The starting design was a 72-residue minibinder that laid two helices against a largely helical surface of a DUF3307 domain-containing protein.

Target sequence: MTHPHRAAKFTTAYALLRAAADVADHWVQSDYCAQAKGATNDSPVTTTDEKTGEERKNGTTEGRRACAWHCVTYTATQGLVLMVGSRAVGVRLHPGAVAGALALSGITHYIADRRVPNGVLQRLAKGLGKERFFKLADHGMNGAYALDQAWHHGAETLAALIAAAK

Starting binder sequence: DDHHHHHSSSSAEMMMMMLLMILLMMKLFAASADGDDDESDEKFEKLVIALVHVLVKANKKMIDDVYHDDDD

Co-folded model of the target and the binder:
């Protein structure tokens, strides 16, 4: 048999990171950040304050800031859920492993969520023969979202392996 | 772009909130290692609640700073 403690650490970390990722992306992420995080000066995004109707035009600087802030709240959510959940089930994770896992998670999340024209996710889809799927958006299918989610799930698996490695 | 740097106190507040989140995470990690008694559980829970509150406030502050810079 392999290392039962490492397997328990991995499965605990993966379950918590994956659940926290969905919470962070869909509940914690502000509507502003979700809209602005892909903005560039060449492809700006206008956002509207939910409370007042006030508008803001977002370019490259605003897009980078929005994406970075989303990644801060995303990794904070994952860290919180990871510590609460691992404590609740009696699994002890190493501090350095957790820091490394969250760093990988945050960095990879920024890379995919900075959804600029010809960005990393689109370039990867093109290089792997998936560009038609990436652009598919009809009848409940969103190919870009599906590929984005696959990227994040892979990154969460890697982060969980890191969290379990020590 | 000098249009995005007109409120230094707003930037300072966001930096303070980020530092507070980091501090709370460090304390939370330390509390998770203290042991299994009821006092450790109460300390841990209080840190969780504090971190959630700071996260919610920081997220709201970020949005407010985007739209209402001159109100601060």
């Amino acid at each position: 048999m392999t290392h039962p403690h490492r397997a328990a650490k991995f499965t605990t970390a993966y379950a918590l990171l994956r659940a926290a990722a969905d919470v962070a992306d869909h509940w914690v992420q502000s509507d502003y950040c979700a809209q602005a995080k892909g903005a560039t000066n060449d492809s700006p995004v206008t956002t509207t304050d939910e409370k007042t109707g006030e508008e803001r035009k977002n370019g490259t600087t605003e897009g980078r800031r929005a994406c970075a802030w989303h990644c801060v709240t995303y990794t904070a959510t994952q860290g919180l859920v990871l510590m609460v959940g691992s404590r609740a089930v009696g699994v002890r994770l190493h501090p350095g492993a957790v820091a490394g896992a969250l760093a990988l998670s945050g960095i990879t999340h920024y890379i995919a969520d900075r959804r600029v024209p010809n960005g990393v996710l689109q370039r990867l889809a093109k290089g792997l023969g998936k560009e038609r799927f990436f652009k598919l958006a009809d009848h409940g299918m969103n190919g870009a979202y599906a590929l984005d989610q696959a990227w994040h799930h892979g990154a969460e698996t890697l982060a969980a392996l890191i969290a379990a490695a020590k | 772009d000098d249009h995005h740097h007109h409120h230094s106190s707003s930037s300072a507040e966001m930096m303070m909130m980020m530092l507070l989140m980091i501090l709370l995470m460090m304390k939370l990690f330390a509390a998770s290692a203290d042991g299994d008694d009821d006092e450790s559980d109460e300390k841990f829970e209080k840190l969780v609640i504090a971190l959630v509150h700071v996260l919610v406030k920081a997220n709201k502050k970020m949005i407010d700073d985007v739209y209402h810079d001159d109100d601060d």

All structures were computed, and binding outcomes were judged from those models rather than measured.

Binder Met14, Met18, Met21, Ala58 and Met62 gathered around target Trp69. At one end of the interface, binder Phe29 and Phe44 met a hydrophobic patch around target Met83, beside Arg87. At the other, binder Val66 and Tyr67 reached the target's strands. Each candidate was made from the best design so far, called the baseline, and compared with it.

## Candidate 1

F44W replaced a phenylalanine that lay against target Met83, Val84 and Arg87. It was predicted to weaken binding and was dropped. No reliable binding arrangement emerged, so the reason was uncertain, though the larger ring may not have fitted.

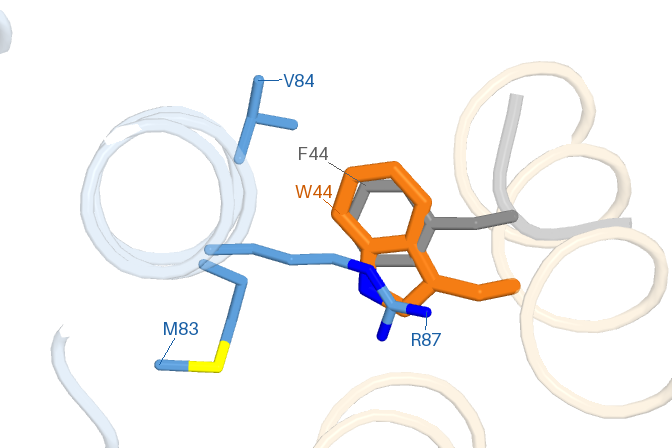
F44W is shown beside target Met83, Val84 and Arg87, with the old side chain gray, the new one orange and target residues blue. Throughout, dashed lines are the polar contacts of just the one model drawn; the text goes by what most predictions agree on, which may be fewer bonds.

## Candidate 2

S32D replaced a serine that only grazed target Arg87. Compared with the baseline, it produced tighter predicted binding and was carried forward. The aspartate touched target Met83, formed salt bridges with Arg87 and Arg92, and made a backbone hydrogen bond with Arg92. Its negative charge probably suited the two positive arginines.

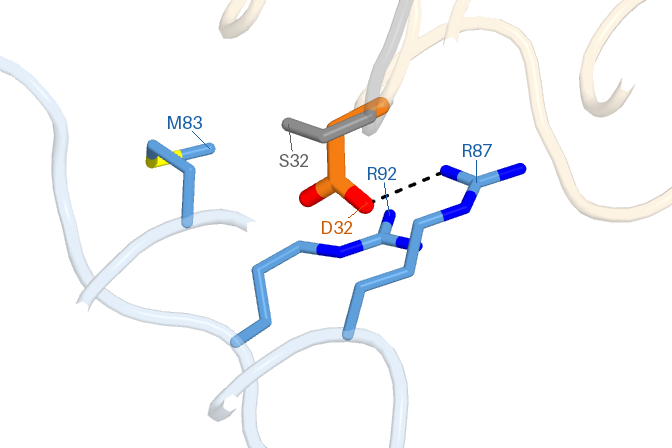
S32D is shown with target Met83, Arg87 and Arg92.

## Candidate 3

In S10G+M62V+D71H, the original methionine contacted target Tyr32, Cys33 and Trp69, the serine brushed Arg65, and the aspartate had no lasting partner. The set impaired modelled binding and was dropped. Valine reached only target Trp69, while glycine and histidine made no steady contact. Lost packing was a plausible cause, although this candidate could not separate the replacements.

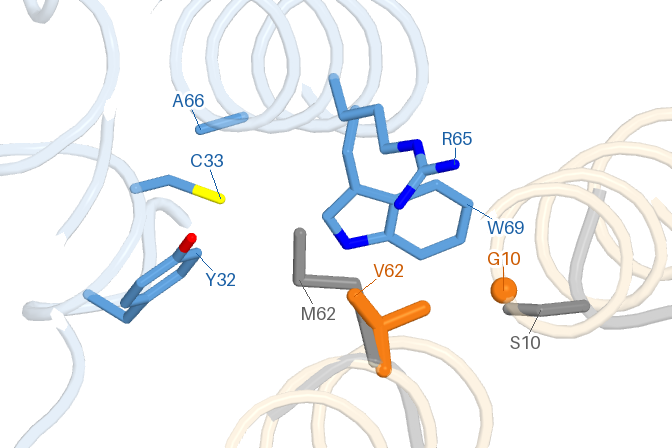
M62V and S10G are shown with target Tyr32, Cys33, Arg65, Ala66 and Trp69.

## Candidate 4

A58Q enlarged an alanine resting on target Trp69. It was predicted to weaken binding greatly and was discarded. Glutamine still touched that ring, but binder Met21 no longer did, suggesting that the added bulk disturbed the surrounding packing.

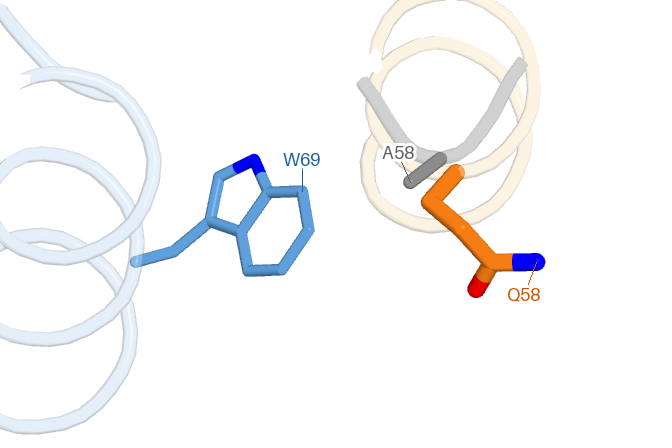
A58Q is shown with target Trp69.

## Candidate 5

L55I altered a leucine touching target Thr73. It produced looser predicted binding, and the baseline stood. Isoleucine met target Ala76 instead, and binder Asn59 lost its hydrogen bond to target Trp69. Branching nearer the backbone may have shifted the local fit.

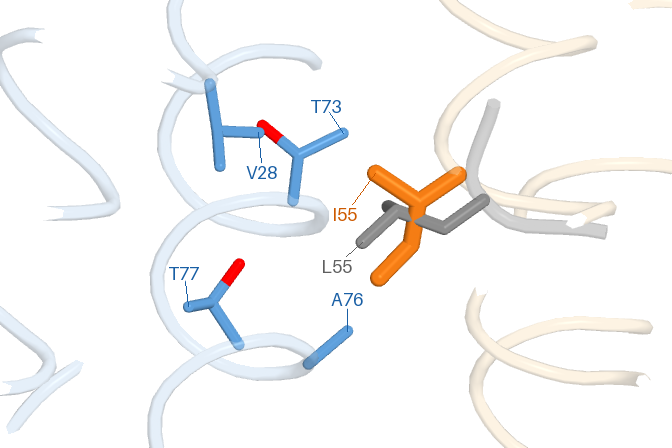
L55I is shown with target Val28, Thr73, Ala76 and Thr77.

## Candidate 6

A31Y replaced an alanine that skimmed target Arg87. It impaired computed binding and was set aside. Tyrosine added no real contact, while binder Gly35 lost its backbone hydrogen bond to that arginine, a possible cause of the decline.

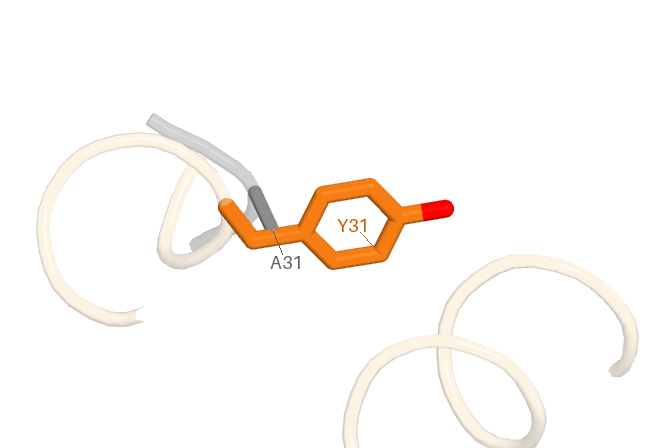
A31Y is shown with no target residue close enough to draw.

## Candidate 7

M62V, now alone, shortened the methionine contacting target Tyr32, Cys33 and Trp69. It was expected to weaken binding greatly and was dropped. Again valine retained only Trp69, supporting a need for methionine's reach. Why candidate 3 had suffered less was unclear.

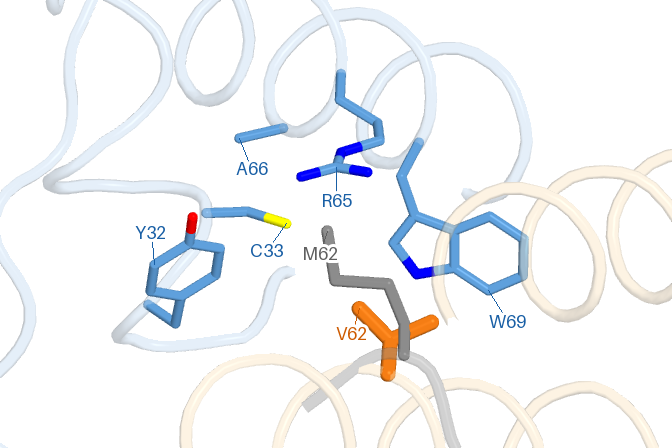
M62V is shown with target Tyr32, Cys33, Arg65, Ala66 and Trp69.

## Candidate 8

S10I replaced the serine that brushed target Arg65. Predicted binding was roughly equivalent, so the baseline stayed. Isoleucine found no steady partner, suggesting that this position contributed little.

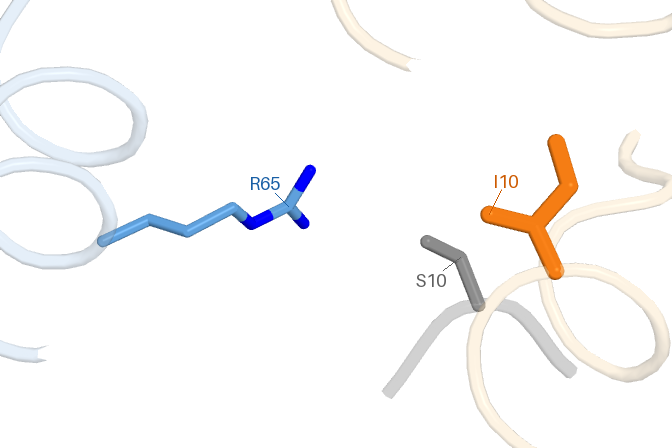
S10I is shown with target Arg65.

## Candidate 9

H7Q+F44Q+D69R changed a histidine grazing target Arg65, the phenylalanine on target Met83, Val84 and Arg87, and an aspartate without steady contact. The set impaired predicted binding and was dropped. Both glutamines made only glancing contacts. Binder Arg69 formed a salt bridge with target Asp49 but lay against the like-charged Lys51. Lost aromatic packing may have outweighed the new bridge.

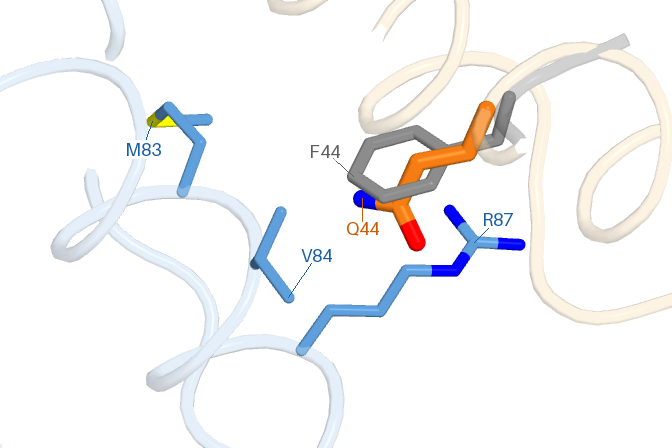
F44Q is shown with target Met83, Val84 and Arg87.

## Candidate 10

F29I replaced a phenylalanine seated on target Met83, Pro95 and Val98. It was predicted to strengthen binding and joined S32D in the baseline. Isoleucine kept all three partners. Elsewhere, the binder's first helix gained contacts with target Arg65 and Trp69, while its second lost several. The smaller hydrophobic side chain perhaps let the first helix settle better.

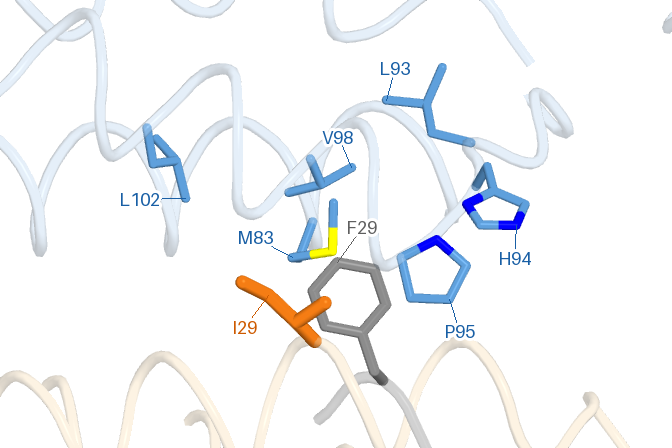
F29I is shown with target Met83, Pro95, Val98 and their neighbours.

## Candidate 11

D41F+V66A+H68S replaced an aspartate paired with target Arg87, a valine engaging target Tyr32 and Arg56, and a histidine hydrogen-bonded to target Asp49. It produced much looser modelled binding and was discarded. Alanine preserved valine's contacts, but phenylalanine scarcely met the arginine and serine had no steady partner. The two lost polar interactions were the likeliest explanation.

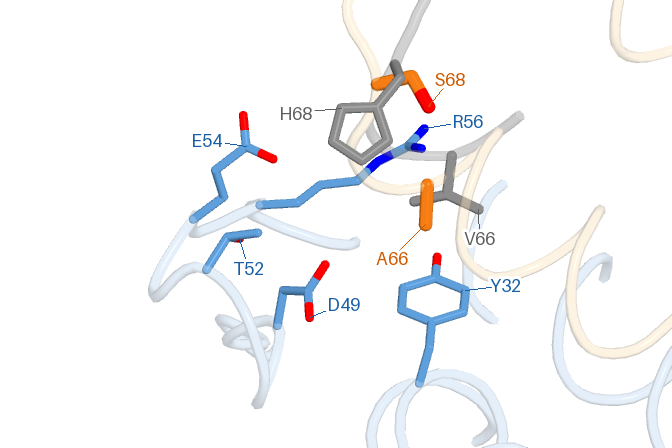
V66A and H68S are shown with target Tyr32, Asp49, Thr52, Glu54 and Arg56.

## Candidate 12

M21D+A33V+Y67H changed a methionine on target Trp69, Val72 and Thr73, an alanine on target Pro95, and a tyrosine spanning target Tyr32, Thr48, Asp49, Glu54 and Arg56 while hydrogen-bonding to Thr47. It severely impaired predicted binding and was dropped. The binder could not be placed reliably, leaving the new contacts unknown. A charge in a largely hydrophobic patch was one possible cause.

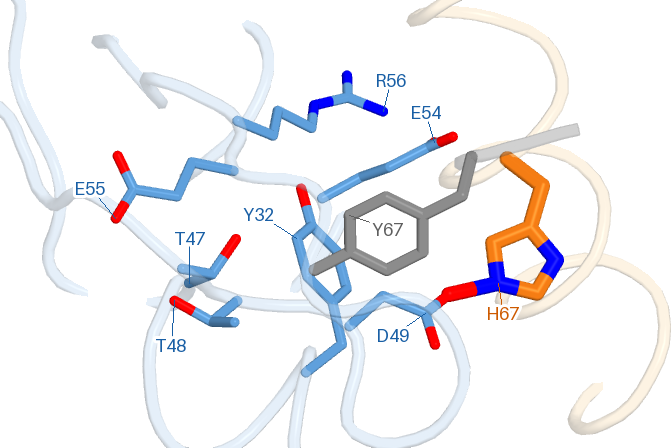
Y67H is shown with target Tyr32 and strand residues including Thr47, Asp49 and Arg56.

## Candidate 13

M21I altered the same methionine on target Trp69, Val72 and Thr73. It was expected to leave binding about unchanged and was not adopted. Isoleucine kept only Val72, but gains elsewhere, including the restored hydrogen bond from binder Asn59 to target Trp69, may have compensated.

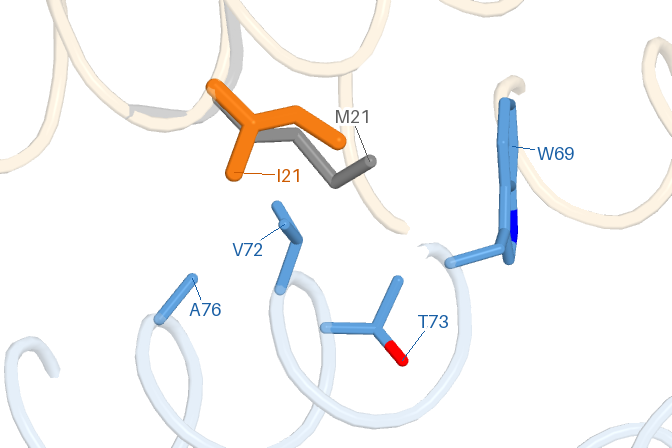
M21I is shown with target Trp69, Val72, Thr73 and Ala76.

## Candidate 14

M25I+D36E+Y67N replaced a methionine on target Thr75, Gly79 and Leu102, an aspartate paired with target Arg92, and the tyrosine spanning the target's strands. Computed binding was far looser, and the baseline stood. Glutamate kept the salt bridge, isoleucine moved to target Ala76, and asparagine engaged only target Asp49. Reduced packing at binder position 25, 67 or both probably contributed.

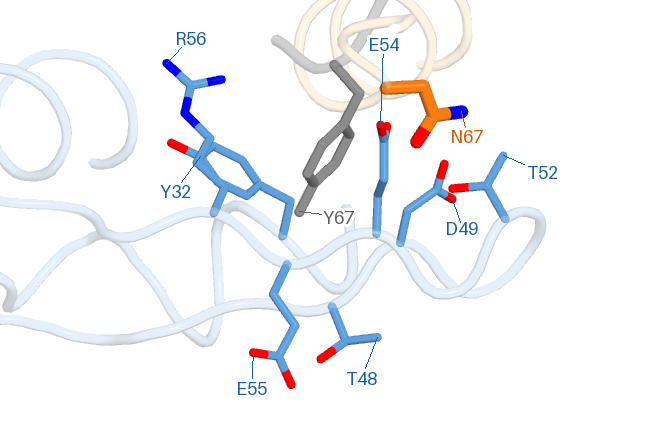
Y67N is shown with target Tyr32 and nearby residues including Thr48, Asp49 and Arg56.

## Candidate 15

A58L replaced the alanine against target Trp69. It strongly impaired predicted binding and was discarded. Leucine still touched the ring, but binder Ile22, Leu55 and Asn59 each lost a contact. Since polar glutamine had fared similarly, size seemed the common problem.

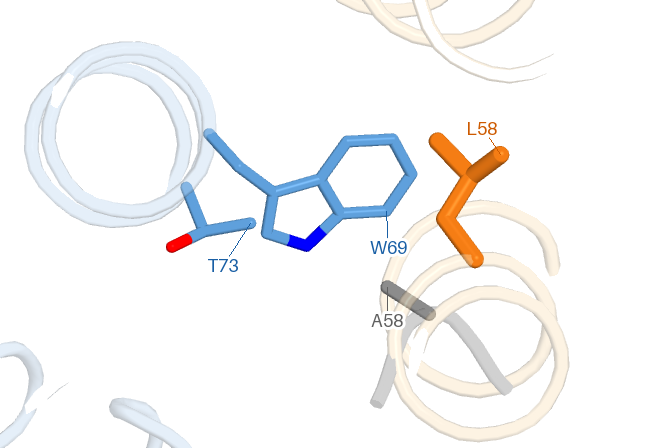
A58L is shown with target Trp69 and Thr73.

## Candidate 16

A31G trimmed the alanine that skimmed target Arg87. It was predicted to weaken binding and was dropped. Glycine made no lasting contact, and binder Gly35 lost its backbone hydrogen bond to the arginine, as it had with tyrosine. Alanine may have supported the shape of this helix end better than either.

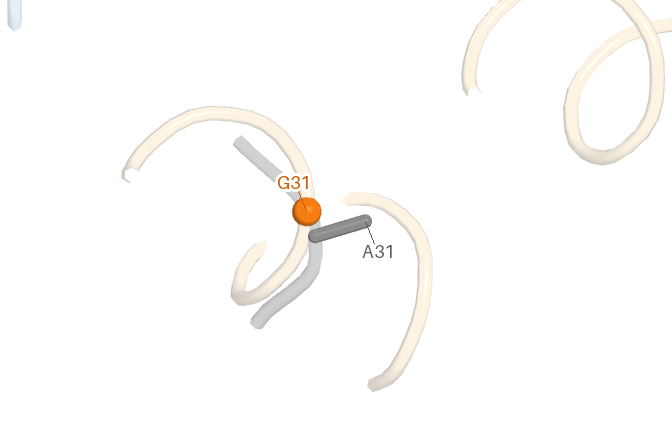
A31G is shown with no target residue near enough to draw.

## Candidate 17

M17Y+L55I+A58G replaced a methionine and an alanine on target Trp69, and a leucine on target Thr73 and Ala76. It produced tighter predicted binding and became the baseline. Tyrosine lay against target Trp69, glycine just brushed it, and isoleucine kept Ala76. Binder Asn59 regained its hydrogen bond to the tryptophan. An aromatic neighbour and extra room may have suited that ring, but no single replacement could be credited, and L55I alone had fared worse on an earlier baseline.

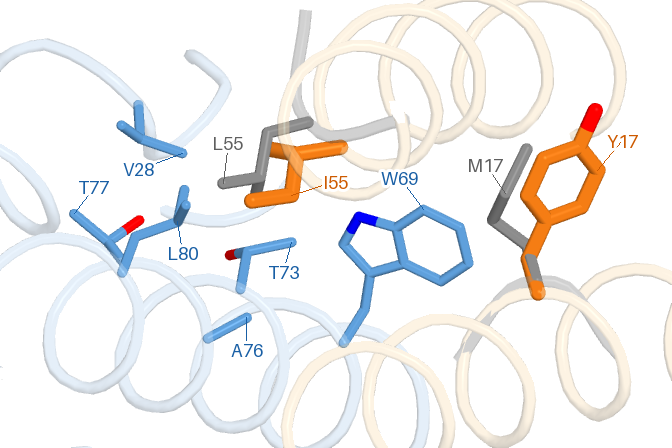
L55I and M17Y are shown with target residues including Trp69, Thr73 and Ala76.

## The resulting design

The best design, candidate 17, carried M17Y+F29I+S32D+L55I+A58G. It was predicted to bind far better than the start, with a confidently modelled interface.

Final binder sequence: DDHHHHHSSSSAEMMMYMLLMILLMMKLIAADADGDDDESDEKFEKLVIALVHVIVKGNKKMIDDVYHDDDD

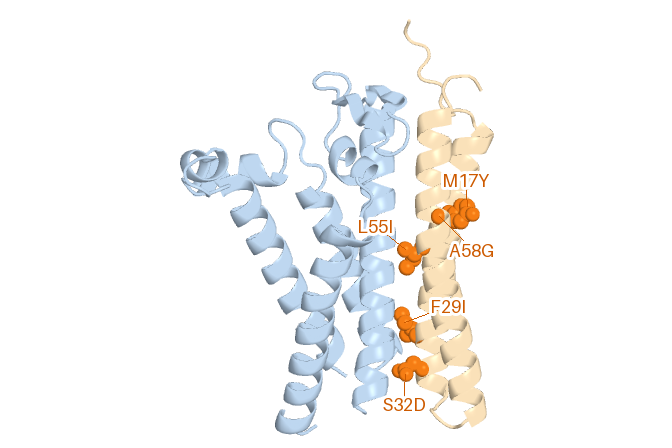
The whole final complex is shown with the target pale blue, the binder pale orange and side chains that differ from the start as orange spheres.

The predictions favored a binder that surrounded target Trp69 without crowding it. Binder Met14, Tyr17, Met18, Met21 and the long Met62 supplied packing, Asn59 added hydrogen bonds, and position 58 stayed small. Position 21 tolerated isoleucine.

Around target Met83, they favored hydrophobic binder Ile29 and Phe44, with acidic Asp32 and Asp41 meeting the nearby target arginines and alanine kept at position 31. Binder Met25, Val48 and Leu51 covered the middle of the site, while the broad ring and hydroxyl of binder Tyr67 appeared suited to the target's strands.

The binder replacements to avoid, by these predictions, were bulk at 58, a short side chain at 62, tryptophan at 44, and tyrosine or glycine at 31. Removing Asp41, His68 or Tyr67, or making position 21 or 44 polar, also looked unfavorable, though that evidence came only from combined replacements.